Student: Here is the target, a SnoaL-like domain-containing protein: MDALTRTLKATIEAADHAITAEDFDELMKFYADDATLVVKPGLTVTGKDSIRRAFVAIAEHFNHSIVVRQGEMQVIPGADVALVVMETLLQATDKVGDKIEISRKATYVFRFIADQWLCAVDNSYGTTLLDNIVEP

And the starting binder, a nanobody: EVQLQASGGGLVQAGGSLRLSCAASRSILSLIDLGWYRQAPGKQRELVASIFFGTLRLYPDSVKGRFAISRDNAENTVYLQMNSLKPEDTAVYYCNTEDAYLREFWGQGTQVTVSS

Structure prediction before any mutation:
């Protein structure tokens, strides 16, 4: 594992820990100031304040039960940017009491800013943004 | 599996109001997103309202302040209140939901026509 991959993996692991602990002030250190979060197909939010509010809503929906971990990861570097494709493992209990255990393939775009790698685009949908209909 | 039935479209004069309804075939409490999209002829489908994770209501600038999304959990129904309608709002409106596995479910469209 090269140095960039180790750095990005550690950064993402710290964010996952912050999400799991619901330490959203710490979580915001993961993002660039002008970062974009994909909230659903066709809608994004920009900036740390909006991203923080999105994570608060997610935590409330799952009754503060979210545990996030990493799975497989690939890093595609490009000068001062890097594309990350990552399997994210999520466990939670929803509002009707059902346990959720899923894997998602997310994409992140990181930028190198002021001597650190910060997430500029957080896309939990990965390539499923292109899907218009989900099979039964 | 979620089946959705949208209704409430029609012809309305500019400046008027309409309320769209979307009935779901199962409980909406476990869905992570409830939303409305619209598509005008020859244009891409665009989001017009979302209830993100049950609490955060999000709108694009084009409708902010004029449209309001709401829900009735007991009736498993999502609403779109559209006020101060403009001819540019003419489109087929679709409701959409998303579950925790990011699976999207779409209703049939309902036509909204705003005359000048």
């Amino acid at each position: 594992m090269d140095a960039l991959t180790r750095t990005l993996k550690a950064t993402i692991e710290a964010a996952d820990h912050a999400i799991t602990a619901e330490d959203f002030d710490e979580l915001m250190k993961f993002y660039a100031d002008d970062a974009t979060l994909v909230v659903k197909p066709g809608l994004t939010v920009t900036g740390k304040d909006s991203i923080r509010r999105a994570f608060v809503a997610i935590a409330e929906h799952f009754n503060h039960s979210i545990v996030v971990r990493q799975g497989e990861m690939q890093v595609i570097p490009g000068a001062d940017v890097a594309l990350v494709v990552m399997e994210t493992l999520l466990q939670a209990t929803d509002k009707v009491g059902d346990k959720i255990e899923i894997s998602r393939k997310a994409t992140y775009v990181f930028r190198f800013i002021a001597d650190q790698w910060l997430c500029a685009v957080d896309n939990s949908y990965g390539t499923t943004l292109l899907d218009n209909i989900v099979e039964p | 599996e979620v089946q959705l039935q949208a209704s409430g479209g029609g012809l309305v004069q500019a400046g008027g109001s309409l309320r769209l309804s979307c009935a779901a075939s199962r409980s909406i409490l476990s869905l992570i997103d409830l939303g409305w999209y619209r598509q005008a002829p020859g244009k891409q489908r665009e989001l017009v309202a979302s209830i993100f994770f049950g609490t955060l209501r999000l709108y694009p600038d084009s409708v902010k302040g004029r449209f309001a999304i709401s829900r009735d959990n007991a009736e498993n129904t999502v609403y779109l209140q559209m006020n101060s309608l403009k001819p540019e709002d003419t489109a087929v409106y679709y409701c959409n939901t998303e579950d925790a596995y990011l699976r999207e479910f779409w209703g049939q469209g309902t036509q909204v026509t705003v005359s000048s």

Where do they meet?

Tutor: The site includes target V39, K40, P41 and L43, a helical face from A54 to F62, a stretch from D94 to R104, and Y125. Numbering is sequential along each chain, without an antibody scheme. All structures and outcomes here are model predictions, untested by experiment.

Student: What does Y101D do? This CDR3 tyrosine rests against target I100 and I102.

Tutor: The candidate is expected to be a weaker binder, and cannot be placed reliably. A small, charged side chain probably covers two isoleucines poorly.

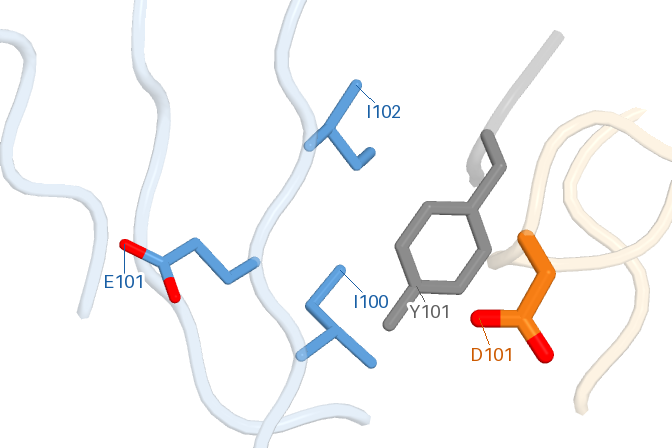
Y101D beside target I100, E101 and I102, with the old side chain gray, the new one orange and the target blue. In every panel, a dashed line is a polar contact in that particular model; the text counts only contacts that most of the models share.

Student: And A100L, where the binder's alanine touches target I100?

Tutor: Expect a weaker binder, again with an uncertain pose. There may be little room beyond a methyl group.

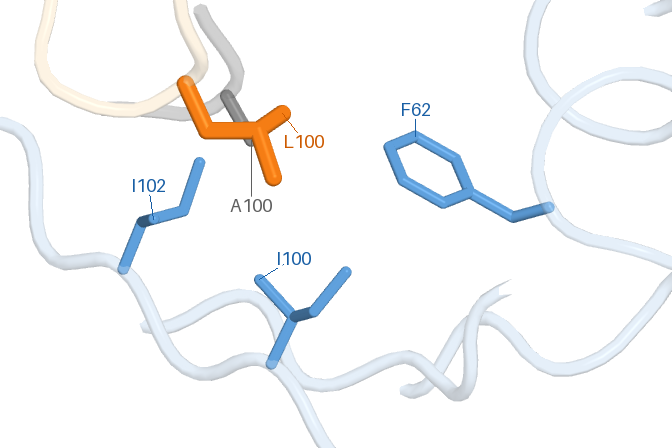
A100L beside target F62, I100 and I102.

Student: In CDR1, L31 only grazes target H61. What about L31T?

Tutor: Predicted binding is about unchanged, so the starting design stays the running best. Threonine makes the same faint contact, suggesting little is lost.

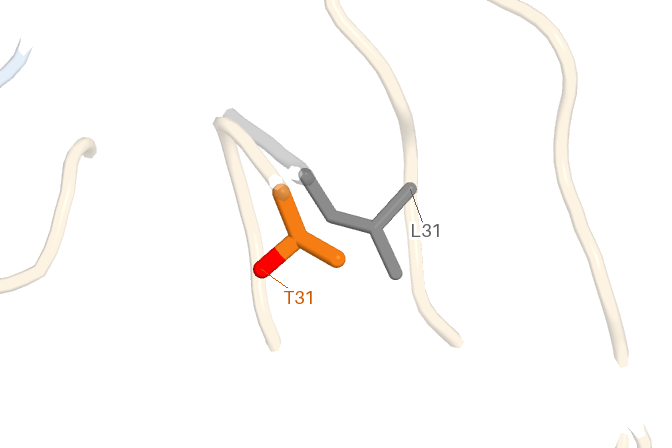
L31T, with no target residue near enough to draw.

Student: L56K replaces a CDR2 leucine lying against target R53.

Tutor: That should be a much weaker binder, and no dependable pose emerges. Lysine may sacrifice hydrophobic contact while bringing positive charge near the arginine.

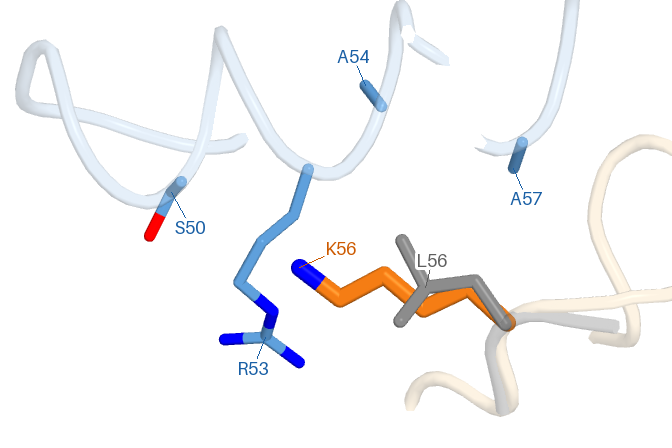
L56K laid onto the earlier design's pose, beside target S50, R53, A54 and A57.

Student: How about L102W? The CDR3 leucine meets target R104 and Y125.

Tutor: It is expected to bind about as well, and is not kept. Tryptophan retains both partners, so the position seems to tolerate bulk without benefiting.

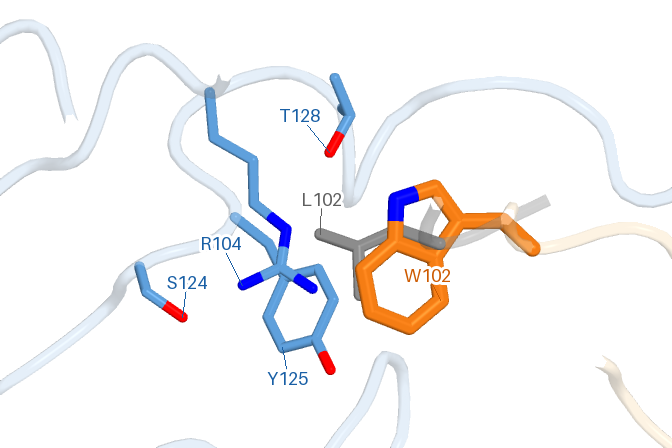
L102W beside target R104, S124, Y125 and T128.

Student: What if L31, with its faint touch on target H61, is changed by L31F?

Tutor: This is expected to be a much stronger binder and becomes the running best. F31 itself still only brushes H61. Elsewhere, binder L29, I32 and F52 gain contacts with target K95, H61 and K40 respectively, while others go, including binder Y37's hydrogen bond to the target P41 backbone. The ring may settle CDR1, but the contacts don't establish why.

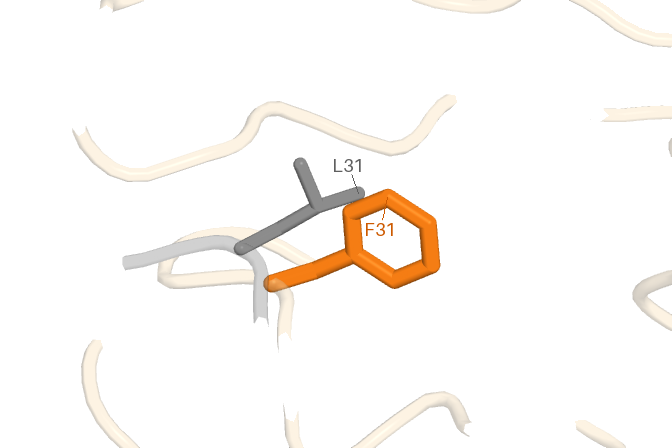
L31F, with no target residue near enough to draw.

Student: Building on L31F, what does S27G do? This CDR1 serine just reaches target V96.

Tutor: It gives a weaker binder, by prediction. Glycine holds no lasting contact, the pose moves, and binder I32 leaves target H61. Extra flexibility may unsettle the loop.

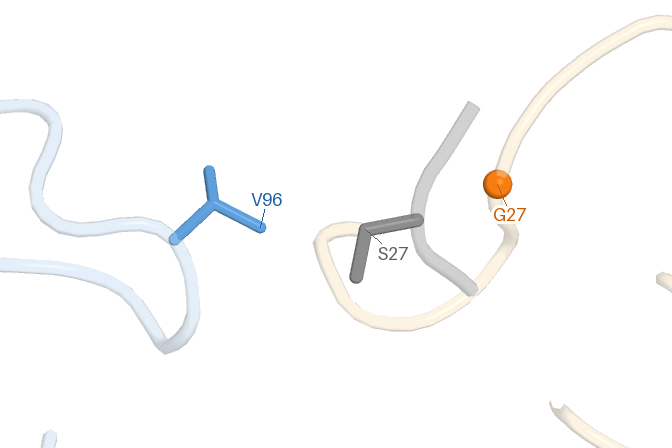
S27G beside target V96.

Student: Binder A100 now touches target F62 as well as I100. And with A100I?

Tutor: A much weaker binder is expected. Isoleucine adds contact with target I102 and a backbone hydrogen bond to target R104, but the nanobody shifts and CDR1 loses target K95 and H61. Fitting the larger side chain seems to cost more than it gains.

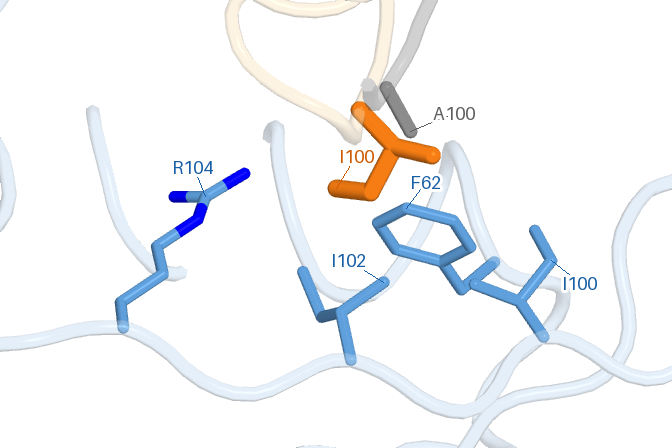
A100I beside target F62, I100, I102 and R104.

Student: L29R alters the CDR1 leucine resting on target K95.

Tutor: Predicted binding falls sharply. Arginine only skims target H61 and K95, and the pose changes. Leucine probably suits the lysine's hydrocarbon stem better than another positive side chain does.

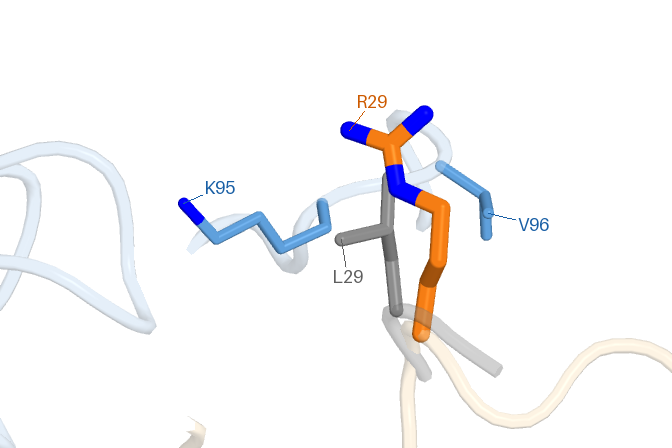
L29R beside target K95 and V96.

Student: What about A100E, at the alanine next to target F62 and I100?

Tutor: This candidate should be a far weaker binder, with no trustworthy placement. Like leucine and isoleucine, glutamate may be too big, and it adds charge among hydrophobic neighbours.

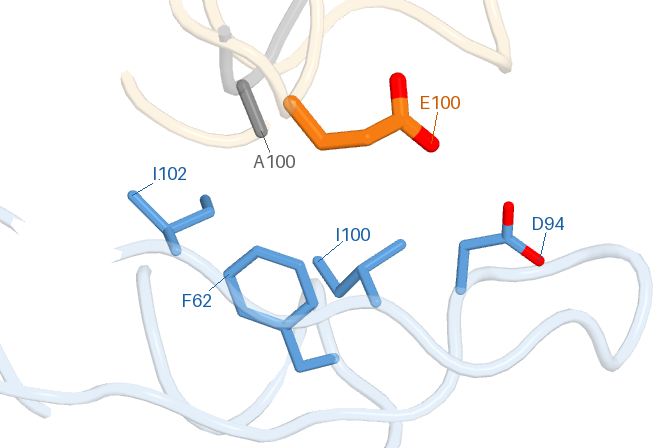
A100E beside target F62, D94, I100 and I102.

Student: In the running best, binder L56 lies against target A54 and A57. What happens with L56I?

Tutor: We expect a weaker binder. Isoleucine keeps both contacts, but binder F52 loses target K40 and L43, and binder F53 loses target V39. Branching nearer the backbone may alter how CDR2 sits.

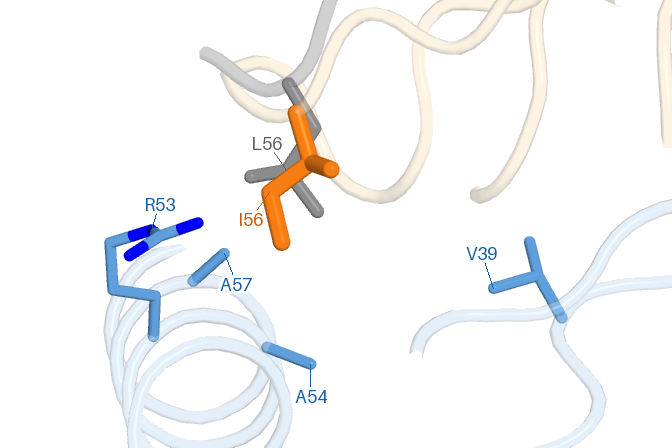
L56I beside target V39, R53, A54 and A57.

Student: And L29Y, at the leucine touching target K95?

Tutor: It is expected to be a much weaker binder. Tyrosine still meets K95, but the nanobody moves and those same CDR2 contacts disappear. Given arginine's result too, this spot may favor a compact, nonpolar side chain.

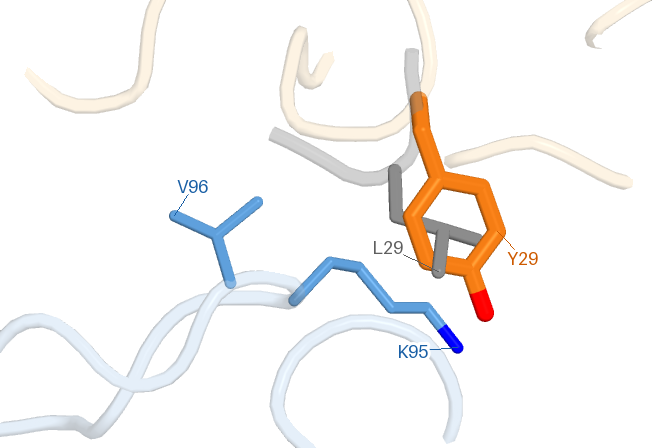
L29Y beside target K95 and V96.

Student: L56V shortens the leucine facing target A54 and A57.

Tutor: The prediction is a far weaker binder. Valine makes no persistent contact, and binder F53 again loses target V39. Leucine's reach appears to matter alongside its shape.

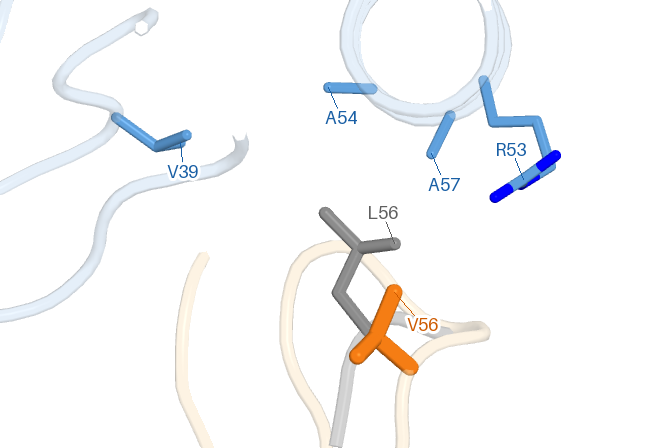
L56V beside target V39, R53, A54 and A57.

Student: In CDR1, D33 forms a salt bridge with target K40. What does D33S do?

Tutor: It is expected to make a stronger binder, and joins L31F in the running best. Serine still touches K40 without the bridge, and binder F53 loses target F62. Perhaps stripping water from the aspartate costs more than the bridge repays; the contacts alone don't explain the gain.

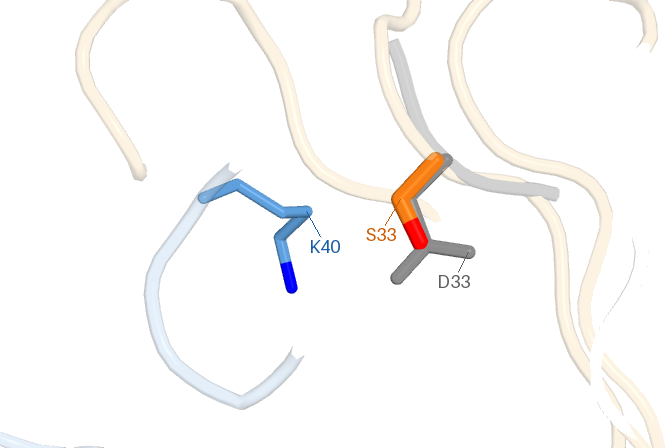
D33S beside target K40.

Student: What about E104Q? This CDR3 glutamate has no consistent target partner.

Tutor: Expected binding hardly changes, so E104 stays. Glutamine just brushes target V134, and charge seems unimportant at this edge.

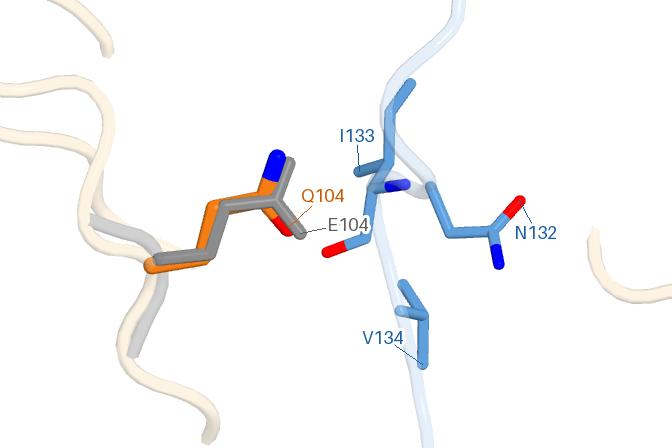
E104Q beside target N132, I133 and V134.

Student: And F52V, where the CDR2 ring lies against target K40 and L43?

Tutor: A stronger binder is expected, and the replacement is kept. Valine holds both contacts, while binder F53 regains target F62 and binder L58 meets target L43. Less bulk may let these neighbours settle closer.

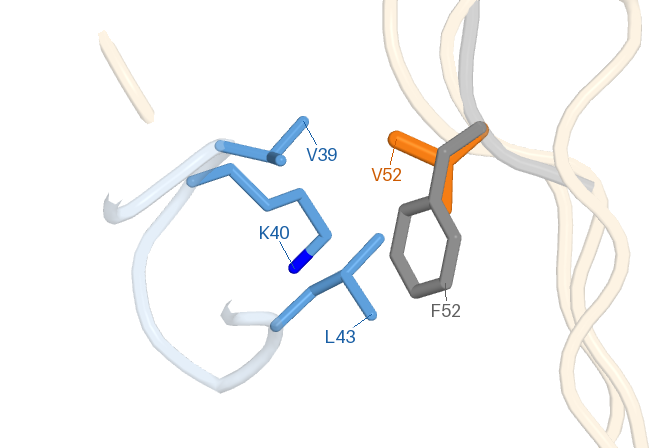
F52V beside target V39, K40 and L43.

Student: Which design is best overall?

Tutor: L31F/D33S/F52V, expected to be a much stronger binder than the start, with a confidently modelled interface: EVQLQASGGGLVQAGGSLRLSCAASRSILSFISLGWYRQAPGKQRELVASIVFGTLRLYPDSVKGRFAISRDNAENTVYLQMNSLKPEDTAVYYCNTEDAYLREFWGQGTQVTVSS

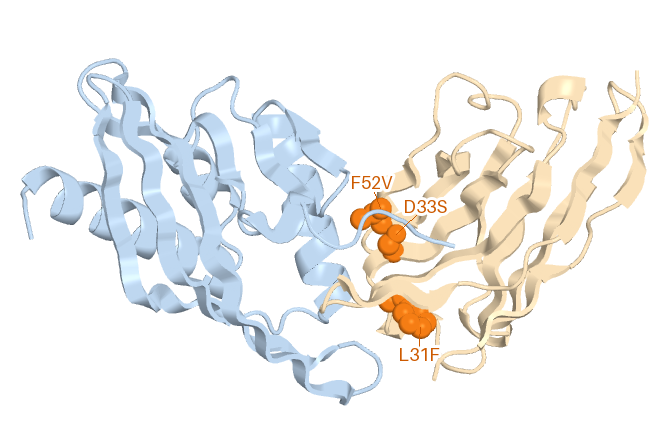
The final complex, with the target pale blue, the binder pale orange and the changed side chains as orange spheres.

Student: So what does this target want from a binder?

Tutor: The predictions favor a largely hydrophobic fit. In CDR2, F53, never itself varied, spans target V39, A57, I58, H61 and F62. Beside it, leucine suits position 56, against target A54 and A57, and valine is preferred to phenylalanine at 52.

In CDR3, they favor a small alanine at 100 and tyrosine at 101 to cover target I100 and I102, while 102 accepts leucine or tryptophan near target Y125. In CDR1, they favor serine at 27, leucine at 29 against target K95, and phenylalanine at 31 despite its scant contact. Serine is preferred to aspartate at 33, and target K40 has a salt bridge with binder E98 in the final model.

They argue against enlarging binder position 100, shortening or rebranching 56, glycine at 27, tyrosine at 29, and the charged replacements tried at 29, 56, 100 and 101.